# Side-chain substitutions in a minibinder against a sigma-70 region 4 protein

The target was an RNA polymerase sigma factor 70 region 4 type 2 domain-containing protein from Nocardioidaceae.

Target sequence: MVRQPASRADVEELYRRHAGELRGYLYRRAGQAGADLLGEVFVVALQRLDDLPDPDVRRAWLFGVARRLLLAAQRDVRQRHDAEGERARFVEPADDHGADGDDADRAGRTAAVRAALDSLSEPDRELVRLTEWERLPIADAAVVLGLRPGTARVRLHRARRALAAHPALADLSPPRSLTRGG

The starting design was a helical minibinder of 64 residues: MSEKEKEKKKYRKKIDKALNKYRKKKNENPELDKDSEYVLILGILYGQTADEESLKKFEKVTKV

In silico complex, binder last:
């Protein structure tokens, strides 16, 4: 395929279009430390102008860069501190409130959701998050994860079924039960 | 496609719309969102059953 190489102006437009969503994605994965990687995503794009894909795949490509930077940063944090920091900050301890039932219910829901998501492999968990949180089409999520589209579809279907059947989520289960027979 | 599958698609679409509205609101201030993973999981669970009761419960959870 012959087309004109990307220019710095193309990267500037990608920044204007996608920086906000990429910052949100980075923040949701690793808090402020994740969001601080935003600039590096675009430094990579500038360094690799000749390697930028077709315009219709560039959004997914940028998320791929962001994912690789997150994984590298998370590895560095685990080597130094066993990754204790930001998880504790975003999940407030139940002892912070005096309310009995509501705080316990929230803590139980958080633990159940975490257990279910943690039961997935990291790539499958990310596939679920990219499609459900970031709202990437499955074809784009496949690009981010380096999967063929058909493989991504099958794995997403399996991951969703595994989550729906996870024992930790039984109290959150769909309203229909065996009592109806349906 | 069967009538049952057509009806499920209708409810799944409405559940997806409610989830998208919730996300748009929370994306503006992600640090204020304490329940995103919980809402994500409920969207998956209720998207599986995809009936009127599921939609009602999901709309109640995503209403702010």

The site was mostly helical. It included the target's hydrophobic V113, L117, L163, L169 and L172, a stretch running from E132 through W133 to R135, a loop around P174, and Y27 and R28 nearer the N-terminus. The binder laid helix 2 across the hydrophobic residues, while its helix 1 ran past the target's W133 and R135.

Every structure here was modelled, and every effect on binding was calculated rather than measured. Each round was compared with the incumbent, the best design up to that point.

## Round 1: I44E

The binder's I44, in helix 2, rested against the target's E132 and R160. With glutamate there, computed binding went down sharply, and the starting design stayed. The variant could not be placed reliably on the target. Losing isoleucine's nonpolar bulk probably mattered, and an acid beside E132 may have added repulsion.

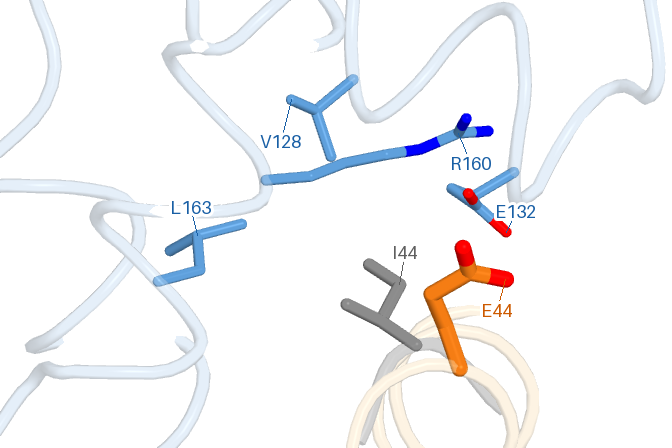
I44E, with the old side chain in gray, the new one in orange, and target residues V128, E132, R160 and L163 in blue. The close-ups each come from a single predicted structure, whose polar contacts are dashed; the description keeps to bonds found in a majority of the models.

## Round 2: L40V

One turn earlier, the binder's L40 lay against the target's E132 and W133. Shortening it to valine made a poorer predicted binder. V40 kept both partners, but contacts shifted elsewhere, and the binder's P30 and E37 lost touch with the target's Y27 and L117, respectively. Leucine's longer reach may have seated the helix better.

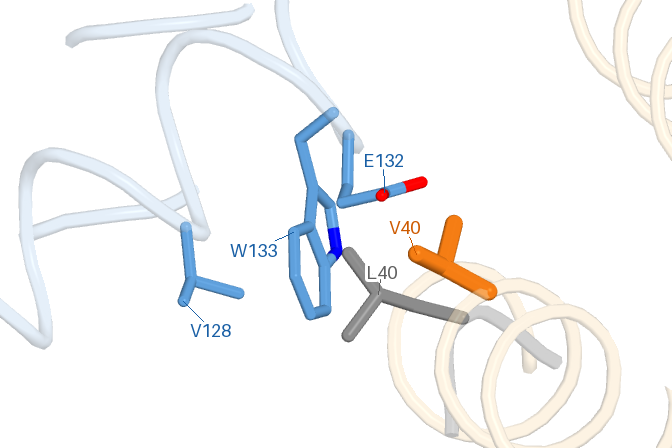
L40V beside target residues V128, E132 and W133.

## Round 3: N20E, Q48T and D51W

Three binder residues changed together. N20 in helix 1 had grazed the target's R135, Q48 in helix 2 had brushed its R160 and A164, and the loop residue D51 had no lasting contact. The combination was predicted to be severely damaging. No dependable binding arrangement emerged, and the loss could not be assigned to any one substitution.

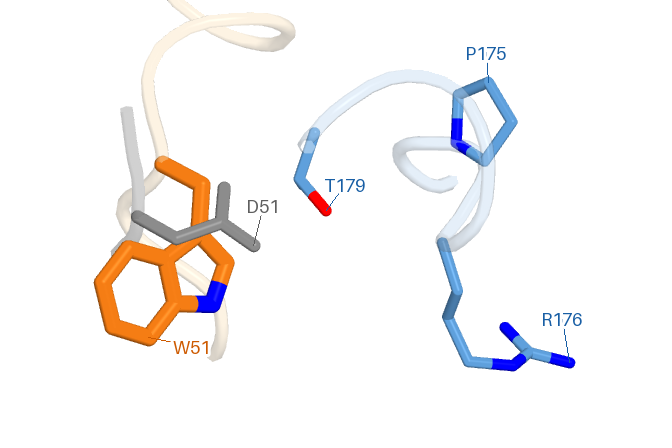
D51W with target residues P175, R176 and T179.

## Round 4: E37V

Near the start of helix 2, the binder's E37 touched the target's L117 and W133. The valine variant scored far below the incumbent, and its position on the target was uncertain. Despite those nonpolar neighbours, the position may need an acid, or may be unable to accommodate a side chain that branches so close to the backbone.

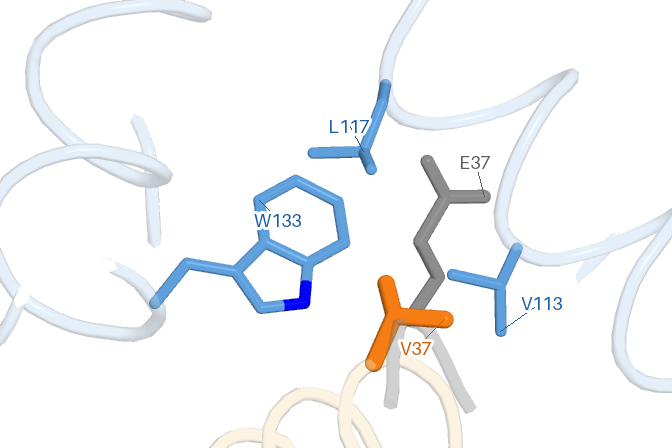
E37V among target residues V113, L117 and W133.

## Round 5: E37D

The same glutamate, against the target's L117 and W133, next became aspartate. The modelled interface improved, and this variant became the incumbent. D37 still touched L117 and formed a salt bridge with the target's R129, although it no longer met W133. Being one methylene shorter probably placed the carboxylate better for pairing with the arginine.

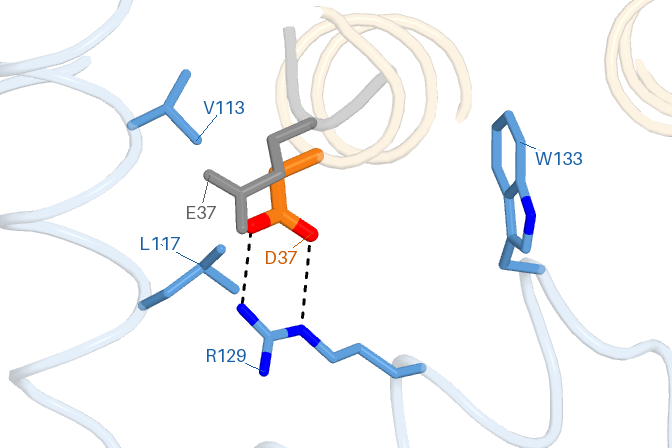
E37D with target residues V113, L117, R129 and W133.

## Round 6: S36A

The binder's neighbouring S36 sat against the target's W133. Alanine was predicted to be tolerated, with no clear gain, so the incumbent kept its serine. A36 made the same contact, suggesting that the hydroxyl contributed little.

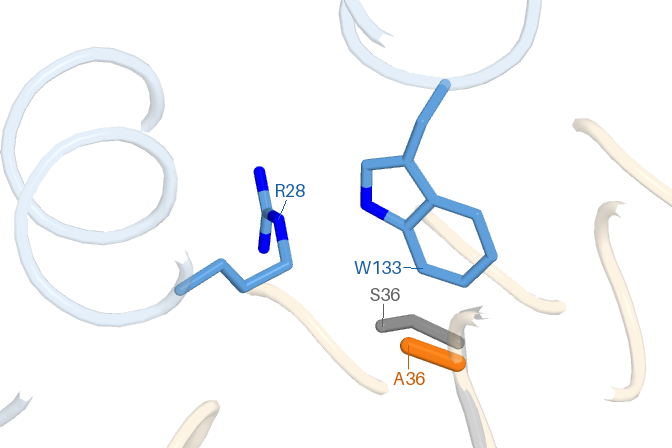
S36A near target residues R28 and W133.

## Round 7: T49G

At the far end of helix 2, the binder's T49 leaned on the target's P174. Computed binding went down with glycine. G49 had no persistent contact, and a new salt bridge between the binder's D35 and the target's R109 did not compensate. The lost packing was a likely cause, and glycine's flexibility may also have loosened the helix end.

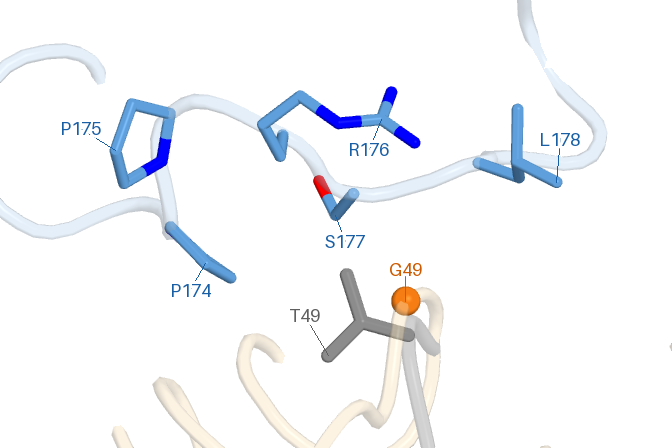
T49G alongside target residues P174, P175, R176, S177 and L178.

## Round 8: G47K

The binder's G47, also in helix 2, had no regular partner on the target. Lysine was predicted to be advantageous and joined D37 in the incumbent. K47 reached the target's E132 and formed a salt bridge, which apparently outweighed its closeness to the target's positive R135. Replacing a glycine may have steadied the helix as well.

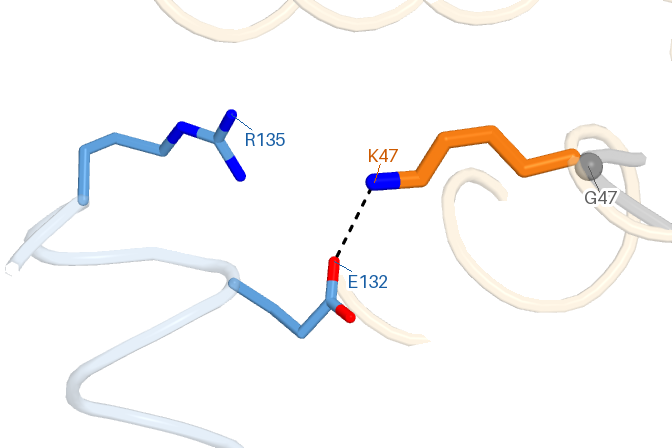
G47K with target residues E132 and R135.

## Round 9: S36A

With K47 in place, the binder's S36, still touching the target's W133, again became alanine. Computed binding was essentially unchanged, and the substitution was not kept. Alanine preserved the tryptophan contact, so either small side chain seemed adequate.

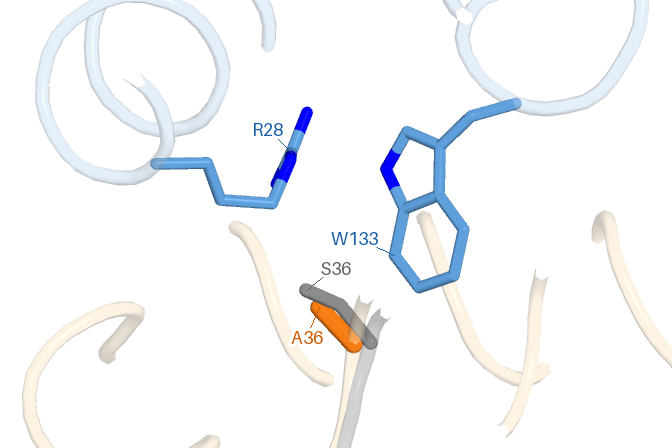
S36A and the target's R28 and W133.

## Round 10: E31W

In the loop after helix 1, the binder's E31 lay against the target's Y27. Tryptophan scored below the incumbent. W31 touched the same tyrosine and found no additional partner, so the large ring appeared to offer nothing extra. The contacts did not clearly explain the decline.

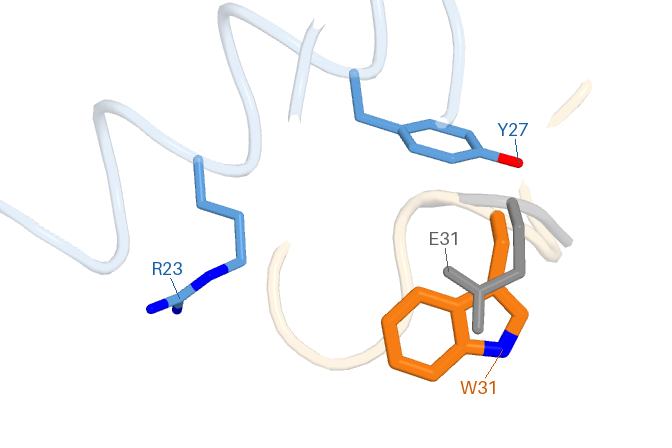
E31W next to the target's R23 and Y27.

## Round 11: K8N, L19Y and E31V

In the binder's helix 1, K8 made no sustained contact and L19 touched the target's W133, while the binder's loop residue E31 met the target's Y27. With all three replaced, the modelled interface deteriorated.

Y19 packed against the target's E132 and W133 and hydrogen-bonded to the E132 backbone. However, V31 only skimmed Y27, the binder's V39 lost W133, and N8 remained unengaged. Weaker packing may have offset the new hydrogen bond, though no substitution's effect was isolated.

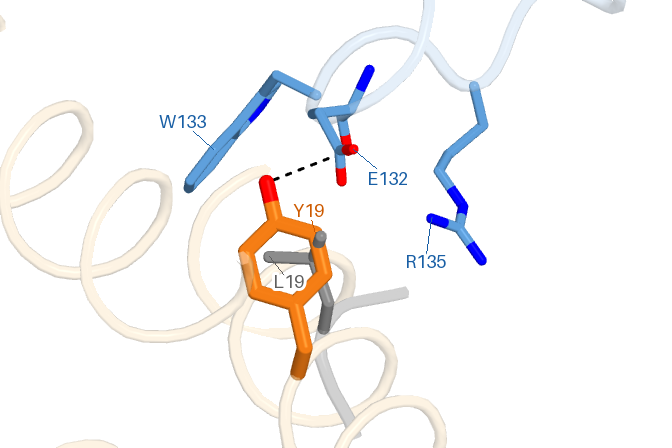
L19Y with target residues E132, W133 and R135.

## Round 12: R23Q

The binder's R23, in helix 1, lay against the target's W133 and hydrogen-bonded to its backbone. It also formed a salt bridge with the target's E21, near the target's like-charged R59. Glutamine gave a poorer predicted binder. Q23 retained both interactions with W133 but lacked the salt bridge, suggesting that arginine's charge or reach added something beyond the hydrogen bond.

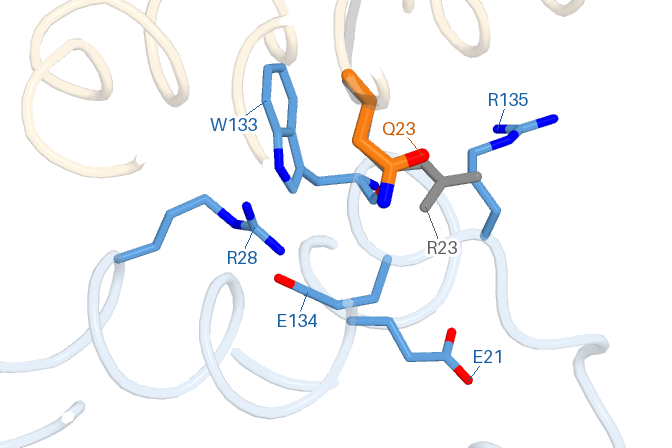
The binder's R23Q among target residues E21, R28, W133, E134 and R135.

## Round 13: I44K

In the incumbent, the binder's I44 rested on the target's E132. Lysine sent computed binding steeply down, and no credible complex was obtained. Although lysine could in principle pair with E132, both charges had now fared badly here, which pointed to a need for nonpolar packing.

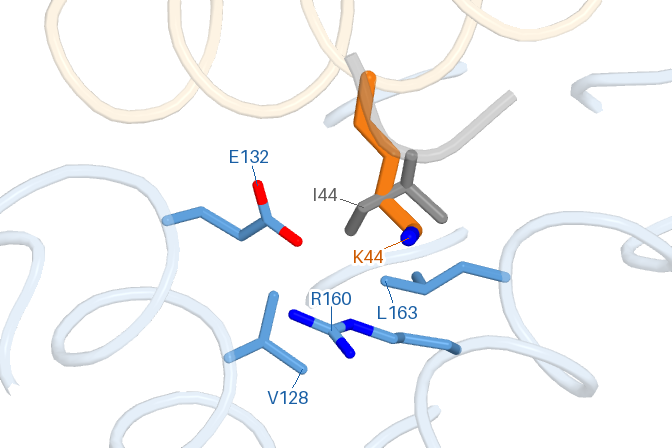
I44K with target residues V128, E132, R160 and L163.

## Round 14: I44V

Valine trimmed a single carbon from the same binder isoleucine beside the target's E132. This variant scored far below the incumbent.

V44 touched the target's E132, R160 and L163, but the whole binder had shifted. Its D16 lost a salt bridge to the target's R135, and its L19 and R23 lost interactions with the target's W133, while the start of helix 1 met the target's L178. Hydrophobicity alone seemed insufficient: isoleucine's size and shape probably helped set the binder's position.

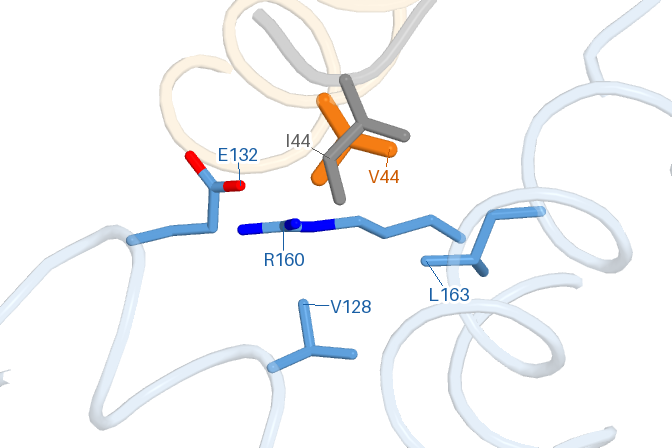
I44V amid target residues V128, E132, R160 and L163.

## Round 15: K8L, A18L and N20D

All three substitutions fell in the binder's helix 1, where K8 and A18 had no stable target contacts and N20 only brushed the target's R135. Together they made a better predicted binder, and all were carried forward.

D20 formed a salt bridge with R135, joining the binder's D16 one turn away, while neither leucine engaged the target. That made D20 the most visible explanation, but it was never tested alone, and the leucines may have influenced the binder's own fold.

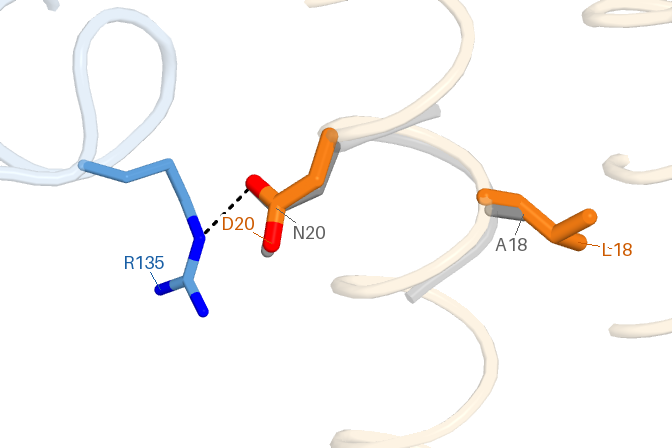
N20D and A18L with target residue R135.

## Round 16: S54T

The binder's S54, in helix 3, had no consistent contact with the target. Threonine scored about level with the incumbent and was not adopted. T54 reached the target's P174 as the binder's T49 lost it, so one contact may simply have replaced another.

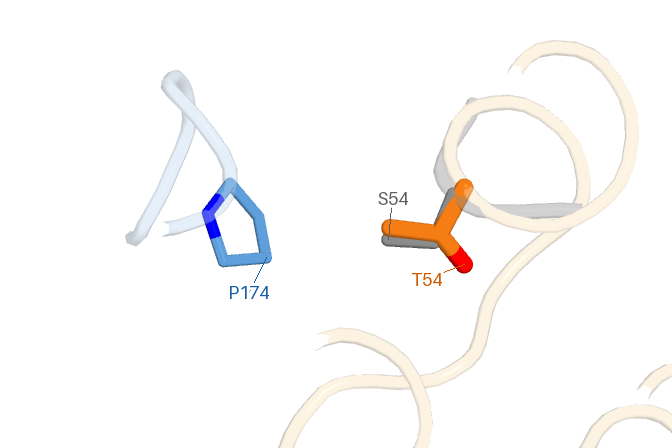
S54T near target residue P174.

## Round 17: R23E

The binder's R23 still packed against the target's W133 and bonded to its backbone, with the target's positive R135 close by. Reversing the charge was predicted to be highly damaging, and the incumbent stayed.

E23 held no lasting contact. The binder shifted, its D16 parted from R135, and its E7 and L8 met the target's L178. An acid might have looked attractive near R135, but arginine's hold on W133 was probably worth much more than relief from repulsion.

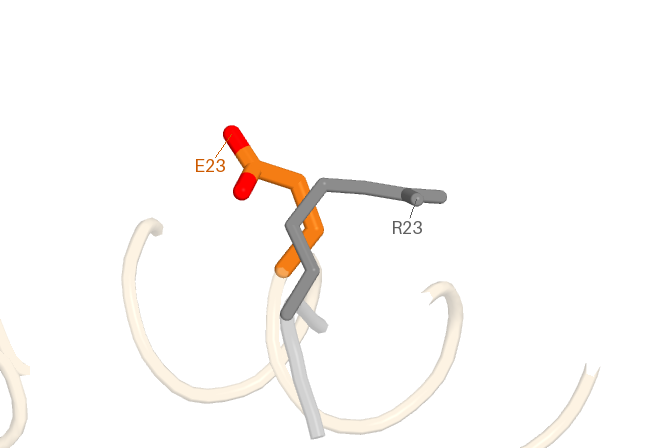
The binder's R23E, with the old binder laid onto the new pose and no target residue near enough to be drawn.

## The best design

The variant from round 15 ranked highest and scored far above the start. It carried K8L, A18L, N20D, E37D and G47K, and its interface was predicted with confidence.

Final sequence: MSEKEKELKKYRKKIDKLLDKYRKKKNENPELDKDSDYVLILGILYKQTADEESLKKFEKVTKV

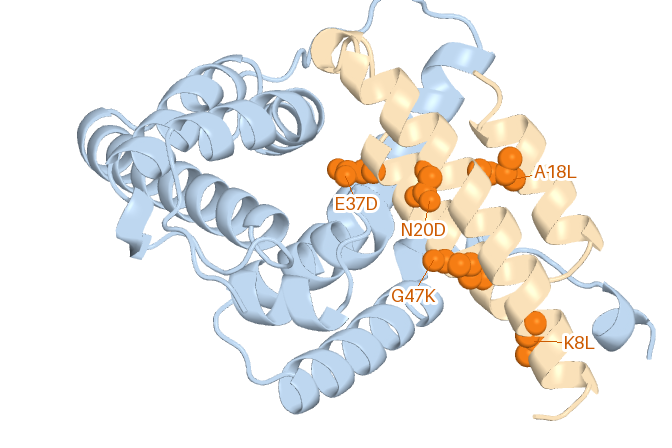
The whole final complex, with the target in pale blue, the binder in pale orange, and side chains that differ from the start as orange spheres.

## What this target wants from a binder

The predictions favored a closely fitted nonpolar face on the binder's helix 2. Isoleucine at 44 was strongly preferred to valine or either charge, leucine at 40 to valine, and threonine at 49 to glycine, with the last two preferences less pronounced. The binder's Y38, I41 and L45 covered the target's hydrophobic residues, although they were never varied.

Around that face, the predictions favored complementary charges: aspartate at binder position 37 for the target's R129, and lysine at 47 for its E132. Aspartates at 16 and 20 paired with the target's R135, though support for D20 came only from a combined change. Arginine was the best residue tried at binder position 23, against the target's W133, while 36 accepted serine or alanine and 54 accepted serine or threonine.

On this computed evidence, the things to avoid in the binder were shortening side chains on its packing face, placing a charge at 44, and putting valine at 37, an acid at 23 or tryptophan at 31. The favored designs kept the central packing intact and added salt bridges along its edges.